The target is ClpS from Planctomycetota, an adapter protein of the ATP-dependent Clp protease. The site is a mostly helical surface that includes Tyr51, Ile55, Val66, Phe70 and the stretch from Thr74 to Arg79, with a loop carrying Asp47, His49 and Thr50 alongside.

Target sequence: MRRIRLPEQDSTTSVVVTTTRRPGRKQQGKSTRKRQPRYHVILWNDDHHTYQYVIQMMRNLFGHSVEQGFQIATVVDTRGRAICLTTTREHAELKRDQIHAFGRDPLMQDCQGSMSATIEPEPAAD

The binder is a helical minibinder of 64 residues, initially with no reliable placement on the target.

Starting sequence: QEDLDFLFREASYFSKEMKKKGKSEEERIYFRDEFLKVIKANNEEEREESYEELKKKIEEILKQ

Predicted complex (target, then binder):
């Protein structure tokens, strides 16, 4: 009755199959282009936040001056969106997340939470 | 400072009023830049005078 155990030995050669070509992902990808694209952090208007909120947020999260924060606030308000910063992808993702976590505007009774932000790649020079 | 906070509140208020009245993007950008000049005034007296002049202009276009 050893047949049961002996047939399992064939699977050892099949184990080679488990060296599967799982593409461990190596390479790279990137064939690439060594120039990493930069990303814009975009702040979107929602009419539930005051200029004071935006100015404080720009100073606290981006180190912008009061004047820069005011300019960003008015661009968001007049054009619906503004660029807060252009930086590396991971840094832009962090800043987007920080905007989403900044909280509600206590000066606006109907404000329910943070403003919205997105990131988008800076157009390539090519 | 409290004077700057006042100006920020006025800017927010007038921006909302201009949007409600359908003022163009160019008009709103013009007044944005004028508010920036008021904020950058060299002293409180100049800032107050500049603001009062700006306020009159905004109120006039809001009547249209």

All structures and outcomes here are computed predictions of the interface, and none comes from a lab measurement. Every mutation is in the binder, and each variant is compared with the parent sequence, meaning the best design so far.

## Variant 1: position 12

Serine 12 to glutamine changes a first-helix residue that has no contacts to assign yet. The predicted effect is strongly positive, and this becomes the parent sequence. Gln12 hydrogen bonds to the backbone of target His49 and Tyr51 and rests against Thr50 and Tyr51. Its longer, amide-tipped side chain probably supplies an anchor that serine cannot.

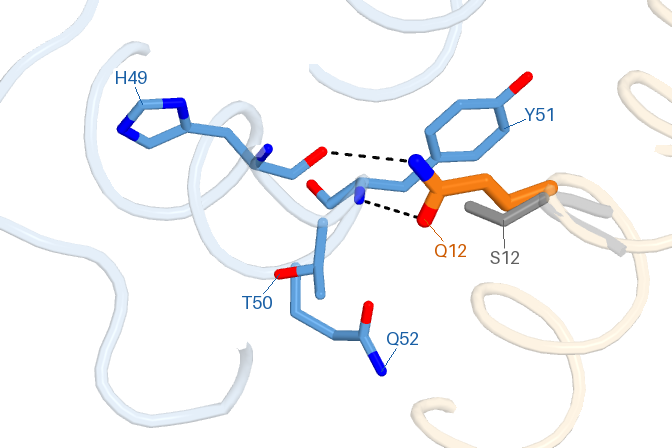
Serine 12 to glutamine near target His49, Thr50 and Tyr51, with the old binder overlaid on the new pose (old side chain gray, new orange, target residues blue). In every panel, a dashed line is a polar contact in that particular model; a bond that most other predictions lack is treated as absent in the text.

## Variant 2: positions 35 and 40

In the second helix, phenylalanine 35 to tyrosine comes with lysine 40 to phenylalanine. The old residues lie against target Phe70 and Glu67, respectively. The result is a much poorer predicted binder. Tyr35 still meets Phe70 and Phe40 touches Val66 and Glu67, but binder Leu36 loses Glu67. Removing a positive charge beside a glutamate may hurt, though either mutation could be responsible.

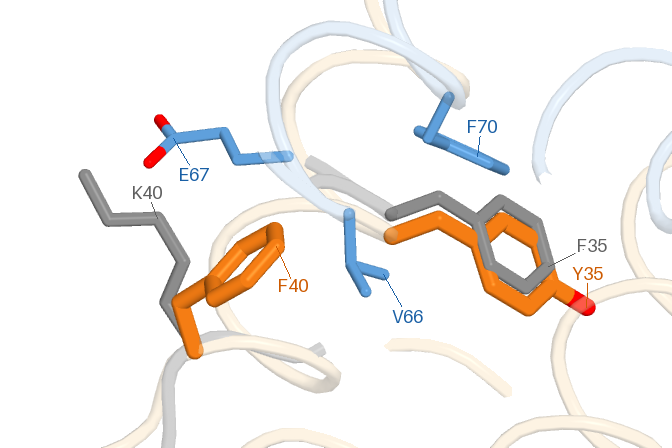
Phenylalanine 35 to tyrosine and lysine 40 to phenylalanine, with target Val66, Glu67 and Phe70.

## Variant 3: positions 8 and 36

Phenylalanine 8 to tryptophan is paired with leucine 36 to tyrosine. Phe8 nestles among target Gln52, Ile55, Val66 and Phe70, while Leu36 touches Glu67 and Phe70. The predicted effect is strongly negative, and no dependable pose remains. Both replacements are larger, so crowding around Phe70 is plausible.

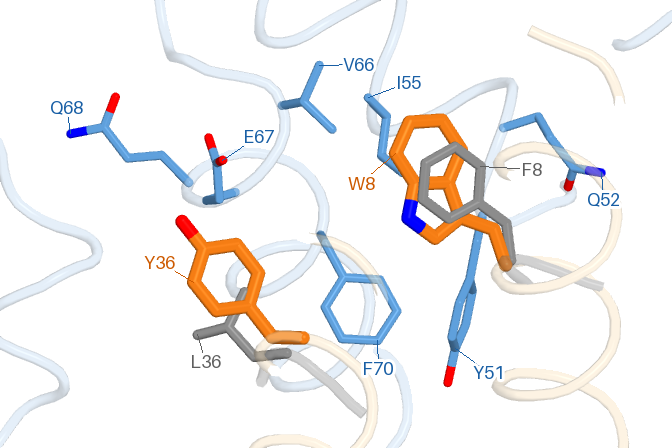
Phenylalanine 8 to tryptophan and leucine 36 to tyrosine, overlaid on the earlier pose near target Ile55, Glu67 and Phe70.

## Variant 4: position 8

Phenylalanine 8 to glycine removes the ring from that same, largely hydrophobic patch. This is a far poorer predicted binder, with no clear placement. Glycine leaves the patch uncovered and may also weaken the binder's helix.

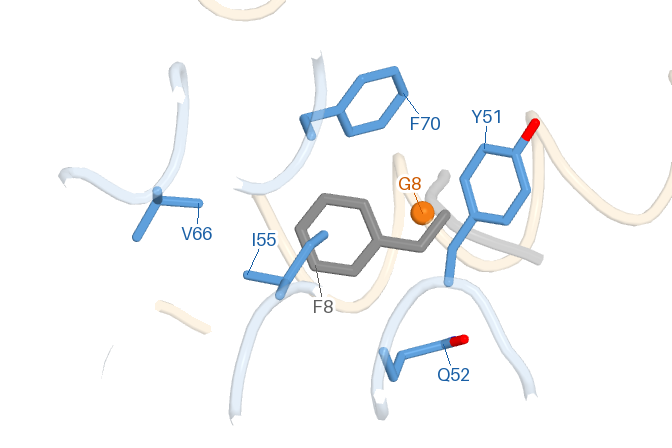
Phenylalanine 8 to glycine, with target Gln52, Ile55, Val66 and Phe70.

## Variant 5: position 8

Phenylalanine 8 to methionine offers the patch a flexible hydrophobic chain instead. The predicted effect is sharply negative. Met8 keeps target Gln52 and Ile55 but misses Val66 and Phe70, suggesting that shape matters here as well as hydrophobicity.

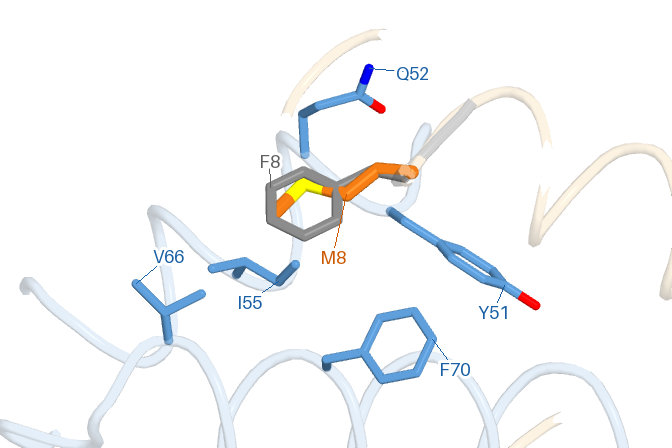
Phenylalanine 8 to methionine, with target Gln52, Ile55, Val66 and Phe70.

## Variant 6: positions 35 and 40

Phenylalanine 35 to proline and lysine 40 to leucine replace residues touching target Phe70 and Glu67. Together they give a much poorer predicted binder whose position is uncertain. Proline likely disrupts the second helix, although the loss of lysine may contribute.

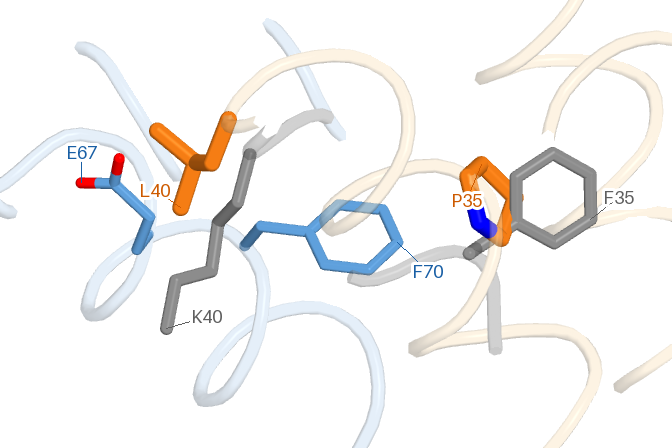
Phenylalanine 35 to proline and lysine 40 to leucine, overlaid on the earlier pose beside target Glu67 and Phe70.

## Variant 7: positions 25 and 29

Glutamate 25 to arginine accompanies isoleucine 29 to glutamate, early in the second helix. Glu25 forms a salt bridge with target Arg79, while Ile29 only grazes Thr78 and Arg79. The predicted effect is positive, and both mutations carry forward. Glu29 takes over the salt bridge and lies against Thr78, which may outweigh placing Arg25 near the like-charged Arg79.

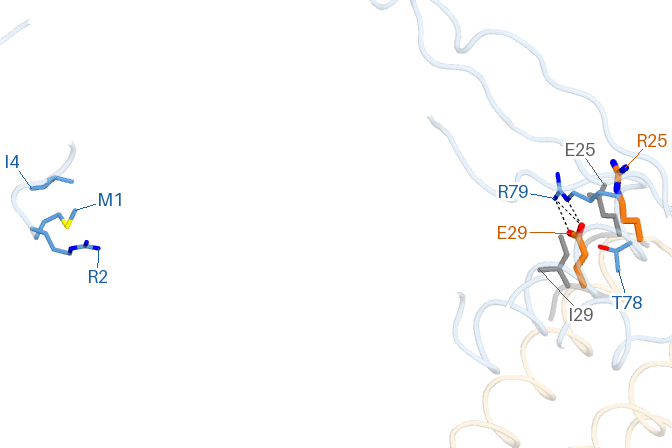
Glutamate 25 to arginine and isoleucine 29 to glutamate, with target Thr78 and Arg79.

## Variant 8: position 12

Glutamine 12 to leucine replaces the amide bonded to the backbone of target His49 and Tyr51. The variant is a far poorer predicted binder and lacks a settled pose. Leucine is similar in size but cannot make those hydrogen bonds, which likely explains the loss.

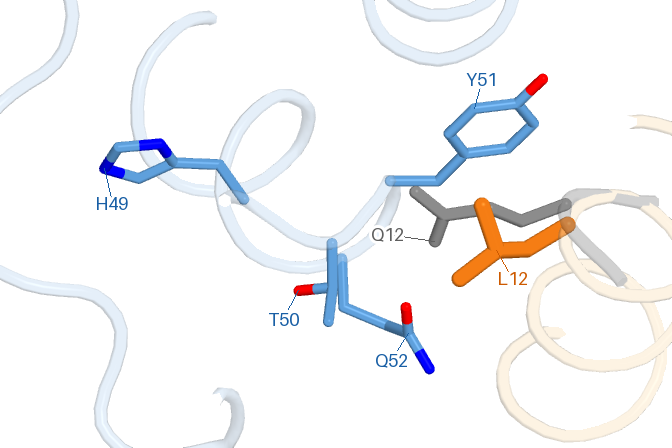
Glutamine 12 to leucine, overlaid on the earlier pose near target His49, Thr50 and Tyr51.

## Variant 9: position 12

Glutamine 12 to tyrosine puts an aromatic ring at the same backbone contact. Here the predicted effect is negative. Tyr12 leans on target Tyr51, but this packing apparently cannot replace the lost hydrogen bonds.

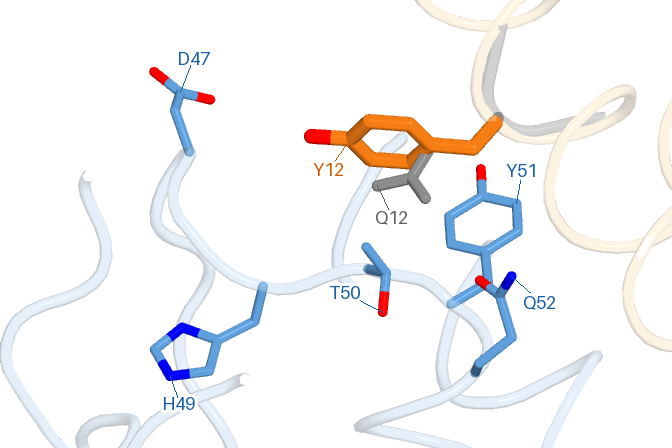
Glutamine 12 to tyrosine, with target His49, Thr50 and Tyr51.

## Variant 10: positions 12 and 29

Glutamine 12 to asparagine and glutamate 29 to aspartate shorten the residues reaching the target's His49 and Tyr51 backbone and its Thr78 and Arg79. A much poorer predicted binder results. Asn12 bonds to the Tyr51 backbone and Gln52 but misses His49, and Asp29 keeps the salt bridge but leaves Thr78. Binder Arg32 gains target Val75, while Lys40 loses Glu67. Reach probably matters at one or both positions.

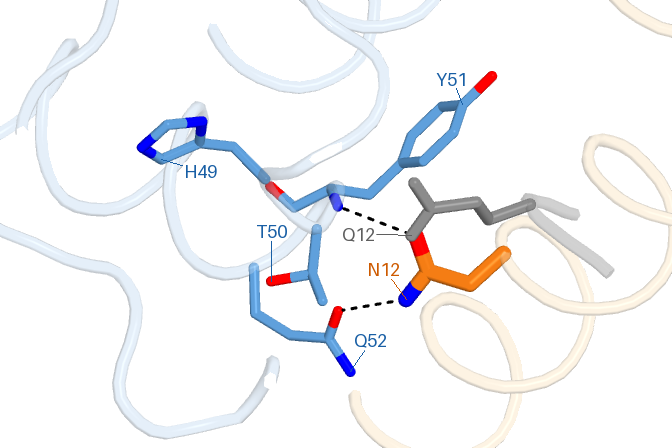
Glutamine 12 to asparagine, with target His49, Thr50, Tyr51 and Gln52.

## Variant 11: positions 8 and 16

Phenylalanine 8 to tyrosine, in the hydrophobic patch, comes with lysine 16 to phenylalanine, where the old residue has no consistent target contact. The predicted effect is strongly negative. Tyr8 retains target Gln52, Ile55 and Val66 but loses Phe70, and Phe16 finds no lasting partner. The added hydroxyl may fit poorly, but it is not tested alone.

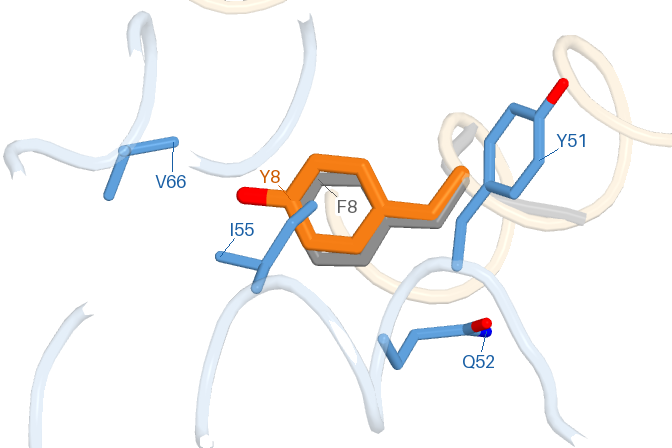
Phenylalanine 8 to tyrosine near target Gln52, Ile55 and Val66, with the old binder overlaid on the new pose.

## Variant 12: position 28

Arginine 28 to isoleucine changes a second-helix residue that just brushes target Thr78. This is a better predicted binder and becomes the parent sequence. Ile28 packs against Thr78, binder Glu29 gains a hydrogen bond to it, and binder Arg32 now touches Phe70 and bonds to Thr74. A compact hydrophobic side chain may let this helix settle closer.

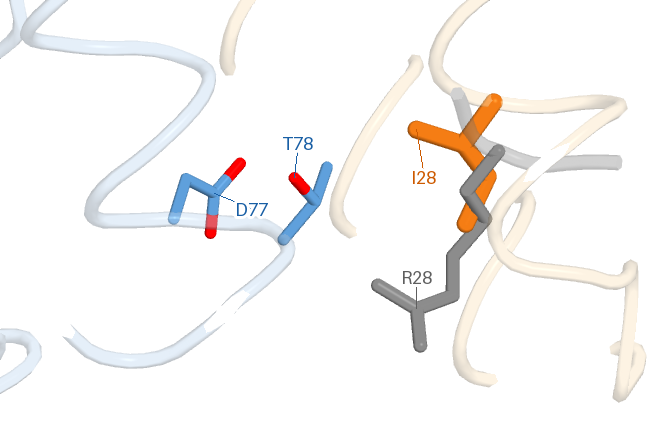
Arginine 28 to isoleucine, with target Asp77 and Thr78.

## Variant 13: positions 11 and 29

Alanine 11 to phenylalanine is combined with glutamate 29 to glutamine. Ala11 sits against target Tyr51 and Phe70, while Glu29 engages Thr78 and Arg79. The predicted effect is large and negative. Phe11 touches the same rings, but Gln29 has no stable contact. Binder Gln12 also loses its His49 bond and Tyr51 packing, and Ser15 its bond to Asp77. The bulky ring may wedge the first helix away, on top of the lost salt bridge.

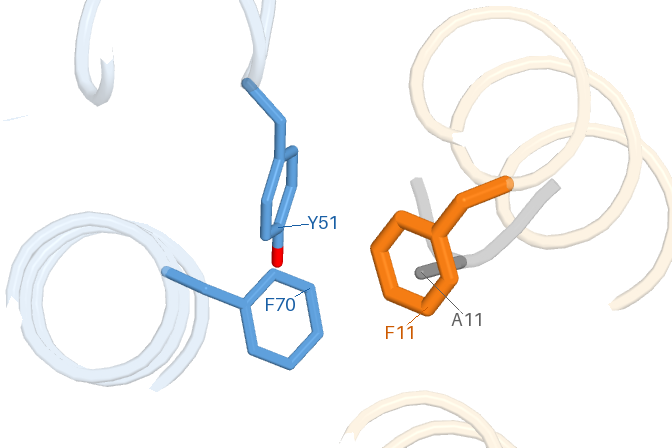
Alanine 11 to phenylalanine, with target Tyr51 and Phe70.

## Variant 14: positions 12 and 15

Glutamine 12 to phenylalanine and serine 15 to histidine replace residues hydrogen bonded to the target's His49 and Tyr51 backbone and to Asp77, respectively. The pair makes a far poorer predicted binder. Phe12 merely packs against Thr50 and Tyr51, and His15 bonds to Tyr51. Binder Arg25 gains Thr78, but Ile28, Glu29 and Arg32 each shed a contact. Losing the backbone anchor is a likely contributor.

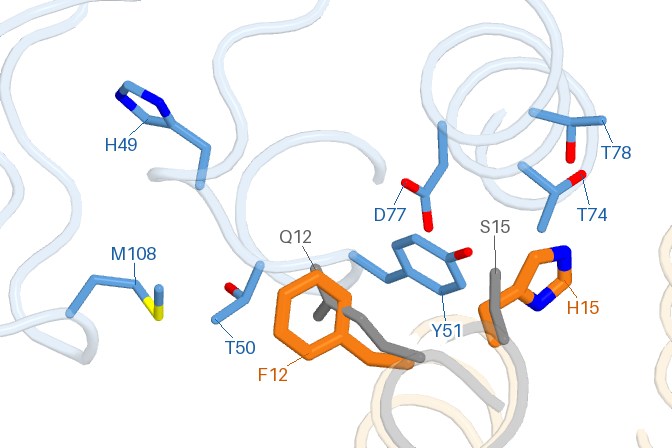
Glutamine 12 to phenylalanine and serine 15 to histidine, with target His49, Thr50, Tyr51 and Asp77.

## Variant 15: positions 1 and 44

Glutamine 1 to aspartate alters a terminal residue hydrogen bonded to target Arg59, and glutamate 44 to proline alters a third-helix residue with no regular target contact. The predicted effect is about neutral, so the parent sequence stays. Neither new residue holds onto the target, suggesting that the Arg59 bond matters little.

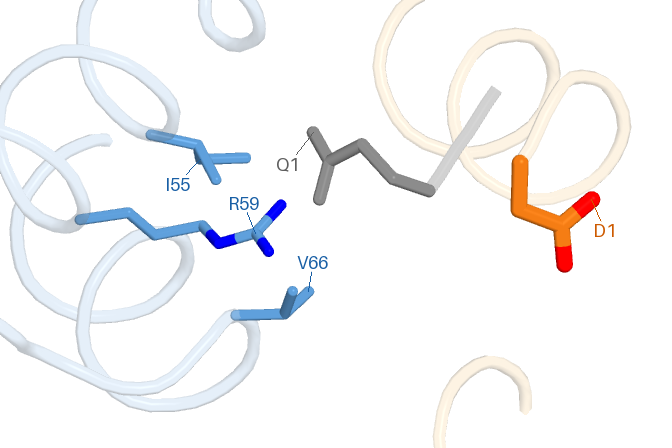
Glutamine 1 to aspartate, with target Ile55, Arg59 and Val66.

## Variant 16: positions 12 and 19

Glutamine 12 to tryptophan, at the backbone anchor, joins lysine 19 to tyrosine. Lys19 forms a salt bridge with target Asp77 and bonds to its backbone. The predicted effect is heavily negative, with no trustworthy pose. Both polar attachments give way to bulky rings, and either change could be the cause.

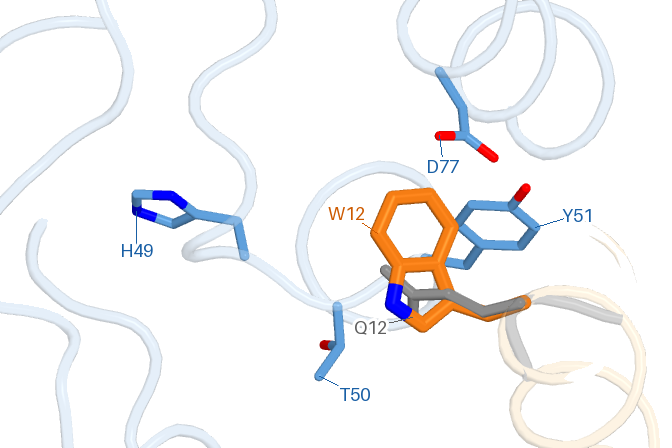
Glutamine 12 to tryptophan, overlaid on the earlier pose near target His49, Thr50, Tyr51 and Asp77.

## Variant 17: positions 12 and 25

Glutamine 12 to leucine, again at the anchor, comes with arginine 25 to tyrosine. Arg25 lies against target Arg79 despite their like charges. This is a much poorer predicted binder that cannot be placed reliably. Leu12 alone did the same in an earlier parent sequence, so little can be learned about Tyr25.

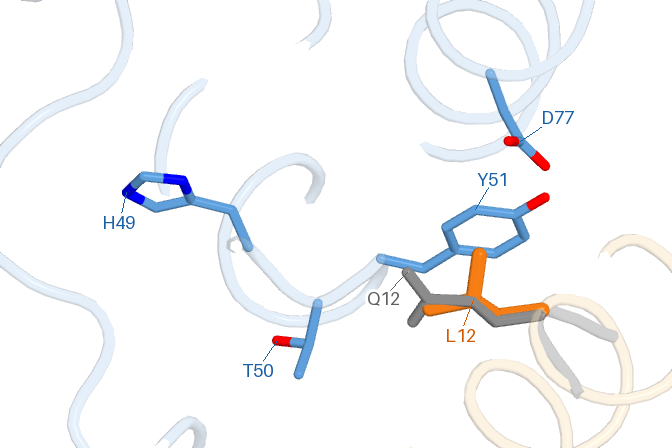
Glutamine 12 to leucine, overlaid on the earlier pose beside target His49, Thr50 and Tyr51.

## Variant 18: positions 29 and 39

Glutamate 29 to glutamine is paired with isoleucine 39 to methionine. Glu29 bonds to target Thr78 and pairs with Arg79, while Ile39 touches Phe70. The predicted effect is negative. Met39 keeps Phe70, but Gln29 only skims Thr78, making the missing charge the likelier explanation.

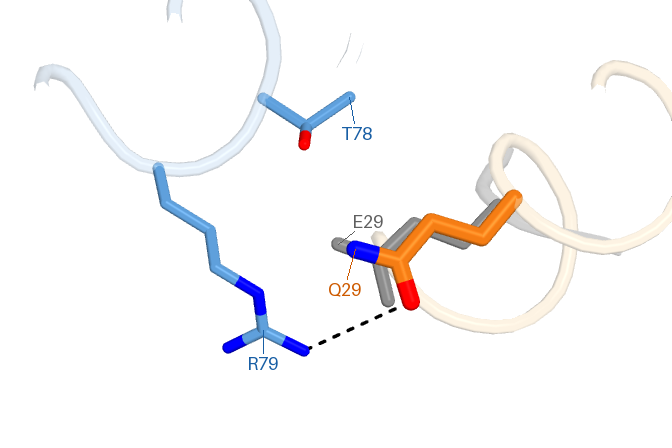
Glutamate 29 to glutamine, with target Thr78 and Arg79.

## Variant 19: positions 25 and 32

Arginine 25 to glutamate restores the starting residue beside target Arg79. It comes with arginine 32 to glutamine, where the old side chain touches Phe70 and bonds to Thr74. The result is a better predicted binder, and both mutations are kept. Glu25 touches Thr78 and forms a salt bridge with Arg79, while Gln32 rests on Thr74 and bonds to Thr78. Binder Ser15 switches from Asp77 to Tyr51, Ile28 leaves Thr78, and Glu29 loses its hydrogen bond there. Replacing repulsion with attraction probably helps, though neither mutation is isolated.

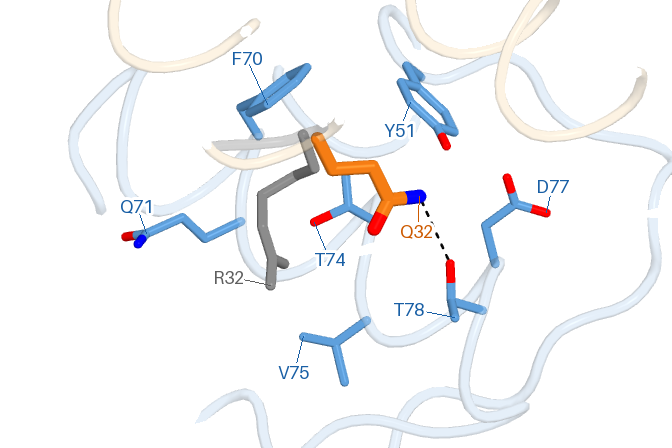
Arginine 32 to glutamine, with target Phe70, Thr74 and Thr78.

## The final design

Variant 19 is the best overall, a far better predicted binder than the start, with a confidently modelled interface. It differs from the start by Gln12, Ile28, Glu29 and Gln32.

Final sequence: QEDLDFLFREAQYFSKEMKKKGKSEEEIEYFQDEFLKVIKANNEEEREESYEELKKKIEEILKQ

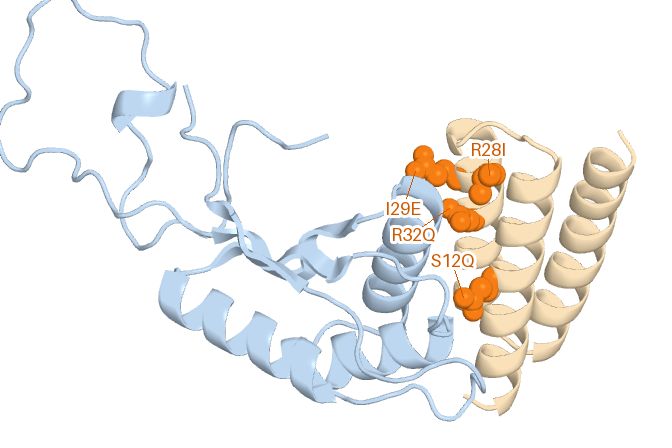
The final complex, with the target pale blue, the binder pale orange and the side chains that differ from the start as orange spheres.

## What this target wants

The predictions most clearly favor glutamine at binder position 12, reaching the backbone of target His49 and Tyr51, and phenylalanine at position 8, covering Gln52, Ile55, Val66 and Phe70. Binder Ala11, Phe35, Leu36 and Ile39 complete the hydrophobic packing around Phe70, although changes to these were only tried in pairs.

Around that core, the predictions favor complementary charges: binder Glu25 and Glu29 facing target Arg79, Lys19 facing Asp77, Lys16 facing Asp47, and Lys40 near Glu67. Binder Ser15 and Gln32 add hydrogen bonds to Tyr51 and Thr78. Isoleucine is favored over arginine at position 28, even though its direct contact does not persist.

The designs predicted to be poorer suggest avoiding shorter or hydrophobic residues at 12 and replacements for the phenylalanine at 8. With less certainty, they also argue against extra bulk at 11 or 36, a neutral residue at 29, and proline within the second helix.